A nanobody against the phosphohistidine phosphatase SixA

The target was SixA from an unclassified Colwellia: MRIFVMRHGQAQAMAPSDKGRELTAVGQGEAEIMAKKLVHQKEHFDAIFVSPYVRAQQTAKIVKNILATTTTLTTLEFITPEDSAQQMHNYIDVTFIDNAQANVLIVSHMPLVCYLVEEFTCGQHAPLFETASIAVIDYDISTAKGRLVSHTTPNSL

The starting binder was a 126-residue nanobody: QVQLVESGGGLVQAGGSLRLSCAASGNIHEILGMGWYRQTPGSQRELVATIAAVNNEFAGNTNYVDSVKGRFTISGDNAKNTVYLQMSSLKPEDTAVYYCNLYTLDTEYDRVYLYWGQGTQVTVSS

Predicted structure:
Amino acid sequence: MRIFVMRHGQAQAMAPSDKGRELTAVGQGEAEIMAKKLVHQKEHFDAIFVSPYVRAQQTAKIVKNILATTTTLTTLEFITPEDSAQQMHNYIDVTFIDNAQANVLIVSHMPLVCYLVEEFTCGQHAPLFETASIAVIDYDISTAKGRLVSHTTPNSL
Amino acid sequence: QVQLVESGGGLVQAGGSLRLSCAASGNIHEILGMGWYRQTPGSQRELVATIAAVNNEFAGNTNYVDSVKGRFTISGDNAKNTVYLQMSSLKPEDTAVYYCNLYTLDTEYDRVYLYWGQGTQVTVSS
């Protein structure tokens, strides 16, 4: 299966709560750039998982709308900035054991997105994410091993 | 509103057996699956076993970490909202606090929740 790990776009520095911080205009543009790259690559997702935080929800919504997909956004309460990457790894294994060719998008936060790449690549990669960056992992659920395919930023062509 | 209660831990001799139980209660939406994890002091929680739910029944696929394959069996009782871990051929290395977890889906809002129990101590003496 292929796992796309995406950090939310740039968000406001201040809001009444951290969970409620919204994307800036820059962050919206970053998400649009990355979604257009996914369209150009003809990517399709069988599932889109997103953090409950507003900035992640907004990022995922932009991606969904530009992809023009009917795939629902599923909110996972356990992919917030401070959550364990192991919880998401186990959720993937339980959910996709019978659909090992699925493509999935995960929209989350630093530092968790770094640890997700590390978790799925057996400790081989732990990249820092710029806002709206996407890491792609070719994950074999039968062996629980993954390979980092690419790590793309809004500023890269 | 969801509570998980582990039971069945204790002290056992190496080569012995224990059965852990995890009972879920409260306002439980659609169950996606349950799992057992263990933790030793100074370490992160590690997966032990998982069971997937199909139509709120524990009849889905099971998964085990390699170190427990052939010794541990995860199973469920849908009528009791309870998951079991049958542990046999226990080793001193199995000594840990065992936690259960529960994934639920709120289909009204397409939202997945994760709940944890408080843990039960398993101690395996040589």

The site comprised a strand of the target, Thr74 to Leu76, and a helical surface from Gln86 to Val94, with their adjoining loops. The nanobody's third complementarity-determining region, CDR3, paired with the strand and reached across target Phe78 to the helix. Framework residues also met the helix, while CDR2 lay against Val94, Ile97 and Asp98. Numbering is sequential along each chain and follows no antibody scheme.

All structures and binding effects described here were computed, not measured. Each trial altered the best design so far, called the template.

The first trial changed binder tyrosine 103 to leucine, and predicted affinity moved sharply downward. This CDR3 tyrosine had rested against target Phe78 and Tyr91 and hydrogen-bonded to the backbone of Gln87. Leucine has neither ring nor hydroxyl, a plausible reason for the loss, although the variant could not be placed reliably.

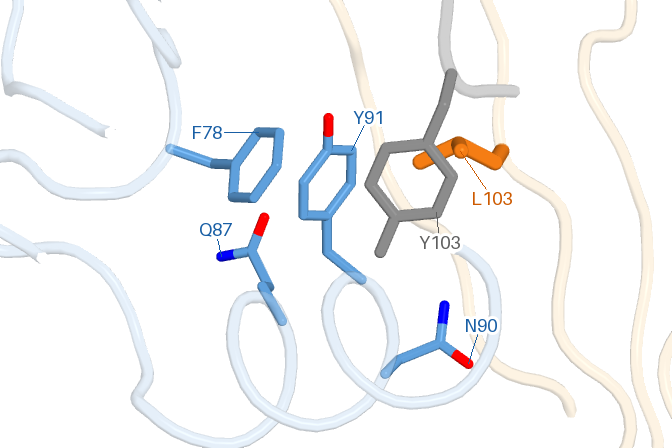
Tyrosine 103 to leucine, with the old side chain gray, the new one orange, and target Phe78, Gln87, Asn90 and Tyr91 blue. Dashes in these pictures mark polar contacts in a single prediction; the text follows the consensus of the predictions, so the two can differ.

The second trial changed arginine 111 to glycine in CDR3. According to the prediction, the variant bound worse than the template. Arginine had lain against target Thr75 and formed a salt bridge with Glu77. Glycine can do neither and may also have loosened the loop. No dependable binding geometry emerged.

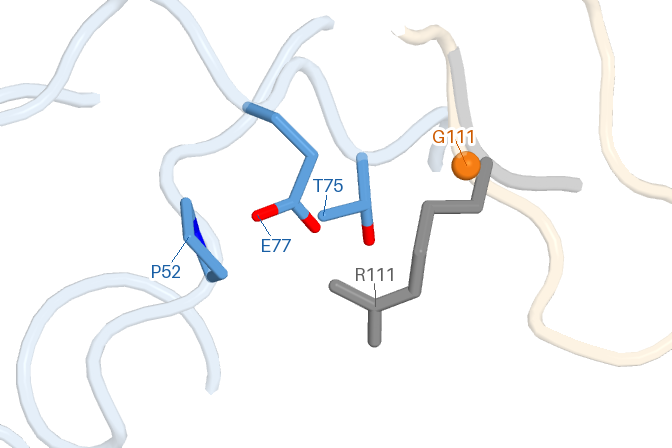
Arginine 111 to glycine, beside target Pro52, Thr75 and Glu77.

The third trial changed arginine 111 to leucine, which the model suggested greatly hindered recognition. The complex was again uncertain. Hydrophobic bulk was apparently no substitute for a positive charge opposite target Glu77, though the contacts did not explain why leucine fared worse than glycine.

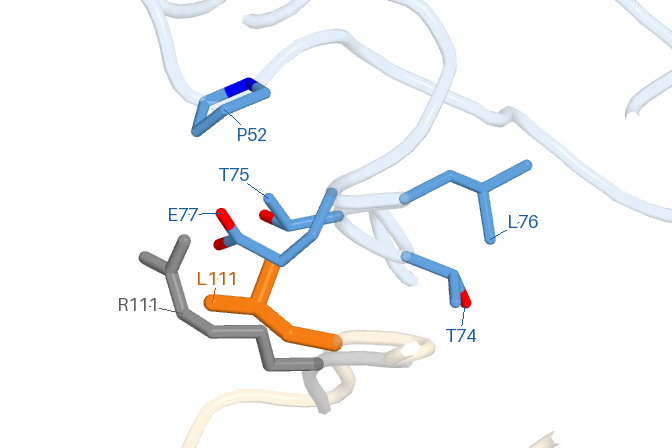
Arginine 111 to leucine, laid onto the earlier design's pose, near target Thr75 and Glu77.

The fourth trial changed valine 112 to alanine in CDR3, and the mutant was expected to bind more avidly than the template. Alanine kept the backbone hydrogen bonds to target Thr75 and Glu77 but gave up valine's contacts with Leu76 and Phe78. Elsewhere, binder Leu32 gained contact with target Tyr91 and Thr95, while binder Leu47 left target Asn90. The smaller side chain may have let the nanobody settle differently. This variant became the template.

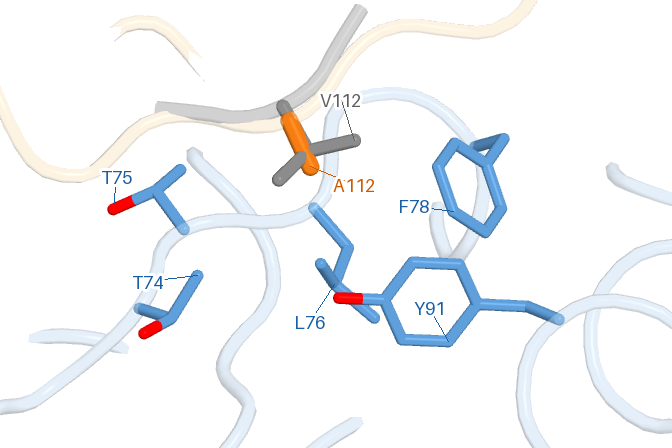
Valine 112 to alanine, beside target Thr75, Leu76, Phe78 and Tyr91.

The fifth trial changed alanine 112 to tyrosine, giving a far weaker predicted binder than the template. The model found no convincing placement for it. Where alanine had allowed the two backbones to pair closely, a large ring probably lacked room.

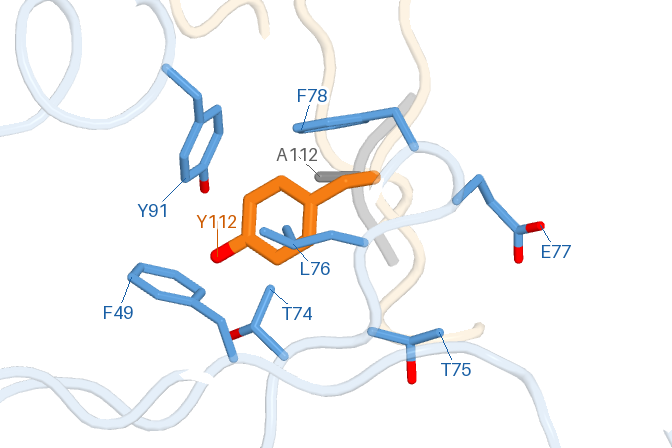
Alanine 112 to tyrosine, laid onto the earlier design's pose, near target Leu76, Phe78 and Tyr91.

In the sixth trial, leucine 32 to serine in CDR1, computed binding improved. Leucine had leaned on target Tyr91 and Thr95, whereas serine only grazed Val94. A small polar residue may have been easier to accommodate there, but the contacts alone did not account for the gain. Ser32 was carried forward.

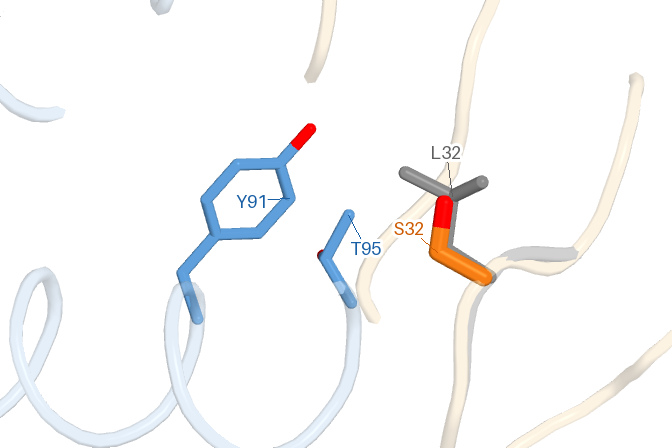
Leucine 32 to serine, beside target Tyr91 and Thr95.

The seventh trial combined asparagine 56 to glycine in CDR2 with aspartate 110 to phenylalanine in CDR3. Under these swaps, predicted affinity moved upward. Position 56 had no persistent target contact before or after. Phe110, like the aspartate in the template, touched target Thr72 and shared a backbone hydrogen bond with Thr75. An uncharged ring might suit that surface, or glycine might relax CDR2, but neither swap was tested alone. Both entered the template.

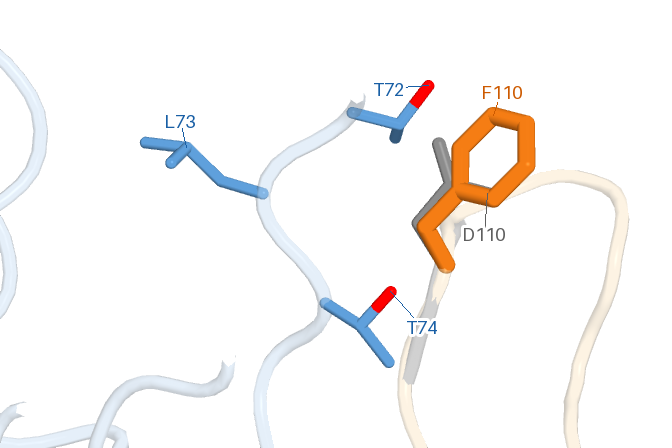
Aspartate 110 to phenylalanine, beside target Thr72, Leu73 and Thr74.

The eighth trial returned alanine 112 to valine, and the variant was predicted to bind worse than the template. Alanine by now touched target Leu76. Valine kept that contact and the backbone bonds and added Phe78 and Tyr91. More contact was thus no guarantee of a better fit, and the branched side chain may have crowded the paired strands.

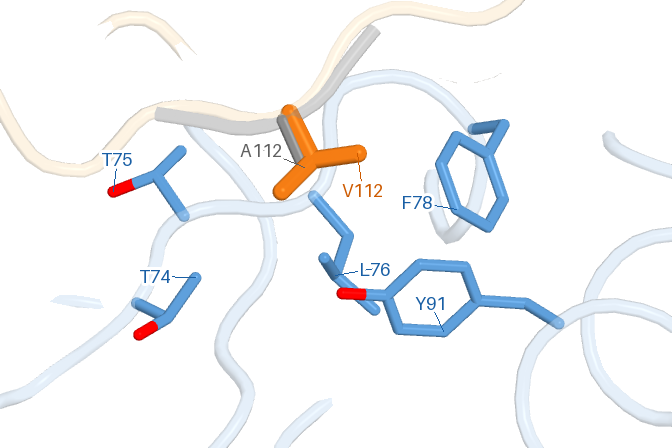
Alanine 112 to valine, beside target Leu76, Phe78 and Tyr91.

The ninth trial changed leucine 114 to glutamate in CDR3. The model suggested that this severely hindered recognition, and it gave no trustworthy complex. Leucine had covered target Phe78 and Gln87, and burying a carboxylate against the nonpolar ring would probably be costly.

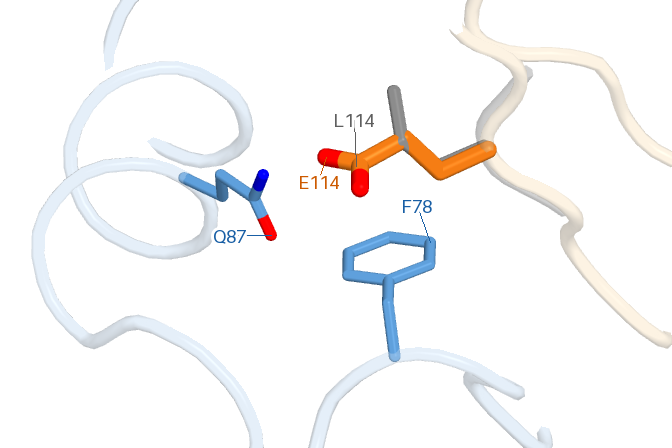
Leucine 114 to glutamate, beside target Phe78 and Gln87.

The tenth trial changed tyrosine 103 to serine, and the mutant was expected to bind much less avidly than the template. Tyrosine now touched target Asn90 as well as Phe78 and Tyr91. Serine's contacts could not be established, but it was presumably too short to fill that space or bring its hydroxyl to the Gln87 backbone.

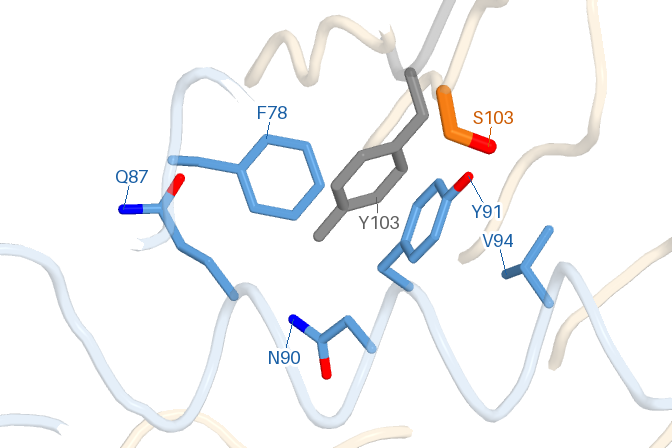
Tyrosine 103 to serine, beside target Phe78, Gln87, Asn90 and Tyr91.

The eleventh trial changed glycine 33 to leucine in CDR1. Set against the template, this was a weaker predicted binder. Leucine pressed on target Val94, which glycine had only brushed. Binder Tyr37 lost its packing against target Asn90 and, along with binder Asn101, gained a hydrogen bond to Gln87. Binder Thr50 and Asn61 lost their respective contacts with target Val94 and Ile97, suggesting that the added bulk pushed CDR2 away.

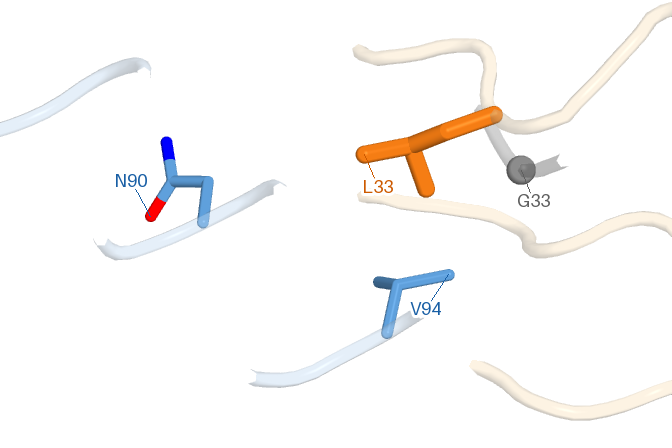
Glycine 33 to leucine, beside target Asn90 and Val94.

In the twelfth trial, threonine 50 to serine in CDR2, computed binding remained about the same. Removing the methyl group left only a glancing contact with target Val94, so that packing seemed to contribute little by itself. The template kept threonine.

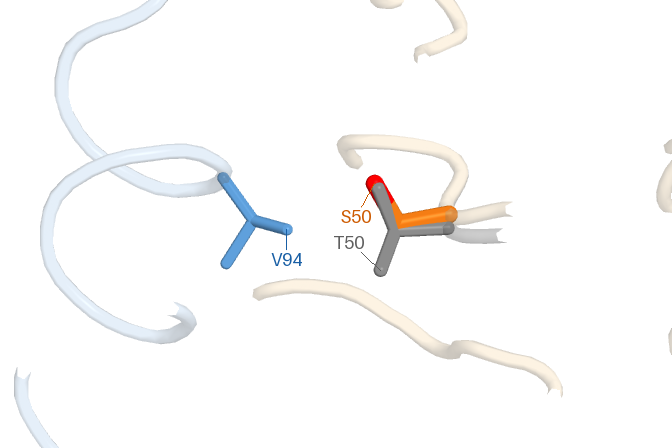
Threonine 50 to serine, beside target Val94.

The thirteenth trial paired tyrosine 103 to arginine with phenylalanine 110 to leucine, and predicted affinity fell steeply. The nanobody shifted. Arg103 met target Val94 instead of tyrosine's partners, and Leu110 merely skimmed Thr74 and Thr75, without the former backbone bond. Binder Tyr37 lost its hydrogen bond to Asn90, and binder Asn61 and Arg111 lost their packing against Ile97 and Glu77, respectively. A loss of the tyrosine anchor would fit the earlier trials, though the two swaps were not separated.

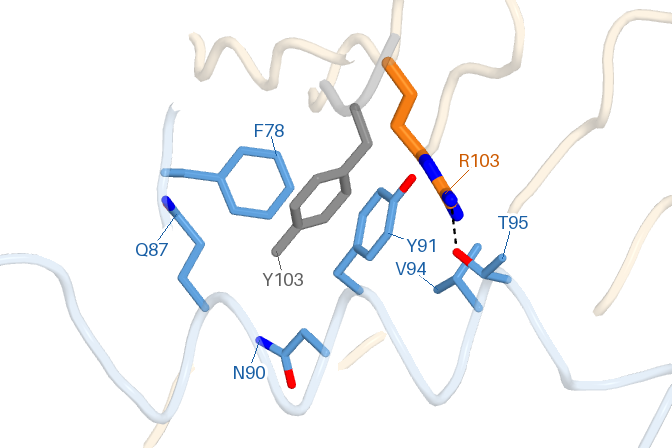
Tyrosine 103 to arginine, beside target Phe78, Tyr91 and Val94.

The fourteenth trial joined isoleucine 51 to proline with leucine 114 to tyrosine. According to the prediction, the variant bound far worse than the template, and its position was unresolved. Ile51 had scarcely reached target Val94, but proline could have distorted the CDR2 backbone. Tyrosine could equally have been too large for leucine's place against Phe78 and Gln87.

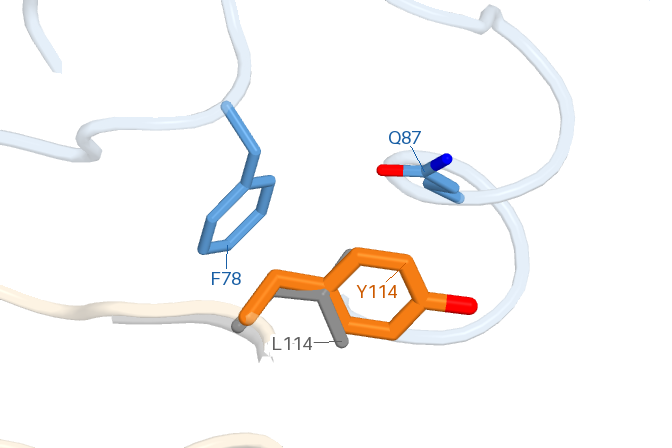
Leucine 114 to tyrosine, beside target Phe78 and Gln87.

The fifteenth trial changed alanine 52 to isoleucine and leucine 114 to phenylalanine, a pair that the model suggested strongly hindered recognition. Ala52 in CDR2 had sat against target Val94, and Leu114 against Phe78 and Gln87. Either enlargement might have overfilled an existing contact, but no reliable structure was available to distinguish them.

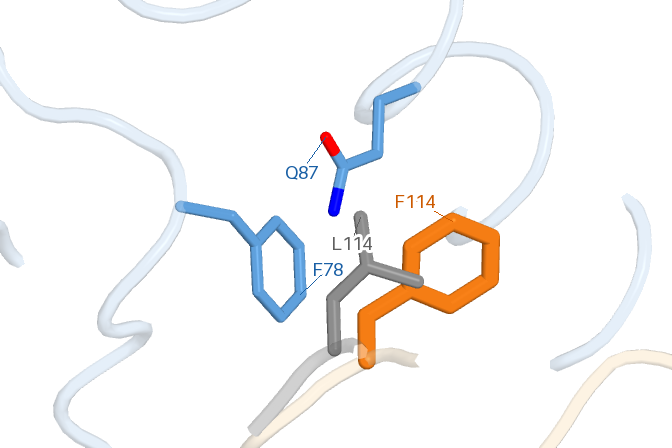
Leucine 114 to phenylalanine, beside target Phe78 and Gln87.

The sixteenth trial changed tyrosine 103 to glycine. The mutant was expected to bind far less avidly than the template and had no well-defined placement. Without a side chain, nothing could replace the ring against target Phe78, Asn90 and Tyr91, or the hydrogen bond to Gln87.

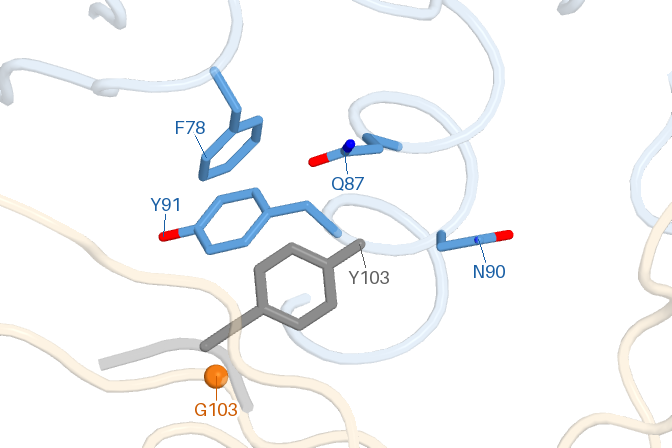
Tyrosine 103 to glycine, beside target Phe78, Gln87, Asn90 and Tyr91.

The seventeenth trial combined alanine 112 to glycine with leucine 114 to phenylalanine, giving a much weaker predicted binder than the template. Glycine kept the backbone bonds but lost contact with target Leu76. Phenylalanine retained leucine's partners, Phe78 and Gln87, while binder Trp116 lost its hydrogen bond to Gln87. A more flexible strand, crowding near Gln87, or both could have been responsible.

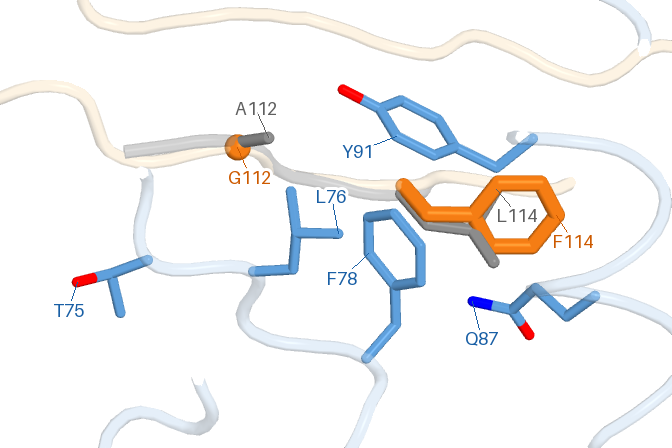
Alanine 112 to glycine and leucine 114 to phenylalanine, beside target Leu76, Phe78 and Gln87.

The best design was the template established in the seventh trial. It carried leucine 32 to serine, asparagine 56 to glycine, aspartate 110 to phenylalanine and valine 112 to alanine. It was predicted to bind far better than the starting nanobody, through a confidently modelled interface.

Its sequence was: QVQLVESGGGLVQAGGSLRLSCAASGNIHEISGMGWYRQTPGSQRELVATIAAVNGEFAGNTNYVDSVKGRFTISGDNAKNTVYLQMSSLKPEDTAVYYCNLYTLDTEYFRAYLYWGQGTQVTVSS

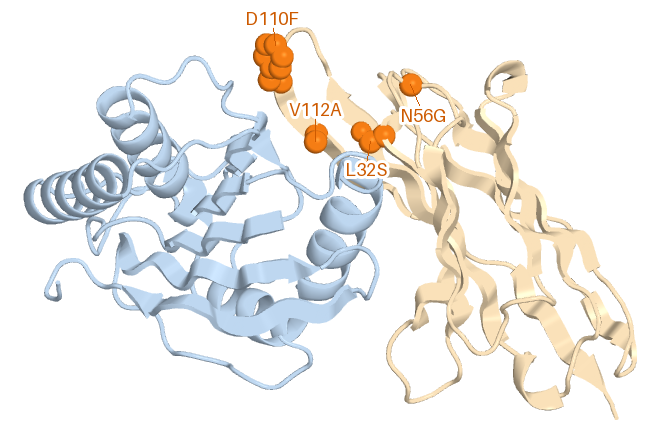
The whole final complex, with the target pale blue, the binder pale orange and the side chains that differ from the start as orange spheres.

The predictions favored a binder whose CDR3 paired its backbone with target Thr75 and Glu77 through positions 110 and 112. Alanine suited 112 better than valine or tyrosine, while Phe110 was favored only as tested, together with Gly56. Around this pairing, the preferred side chains were tyrosine at 103 for target Phe78, Tyr91 and the Gln87 backbone, positively charged arginine at 111 for Glu77, and aliphatic leucine at 114 for Phe78 and Gln87. Binder Tyr37, Asn61 and Trp116 supplied further hydrogen bonds but were never varied.

Near target Val94, the predictions favored small residues at binder positions 32 and 33 and accepted either threonine or serine at 50. They argued against replacing Tyr103 or Arg111, adding bulk at 33 or 112, and putting a negative charge at 114. Aromatic residues at 114, Pro51, Ile52 and Gly112 were also disfavored, though only on the evidence of paired swaps.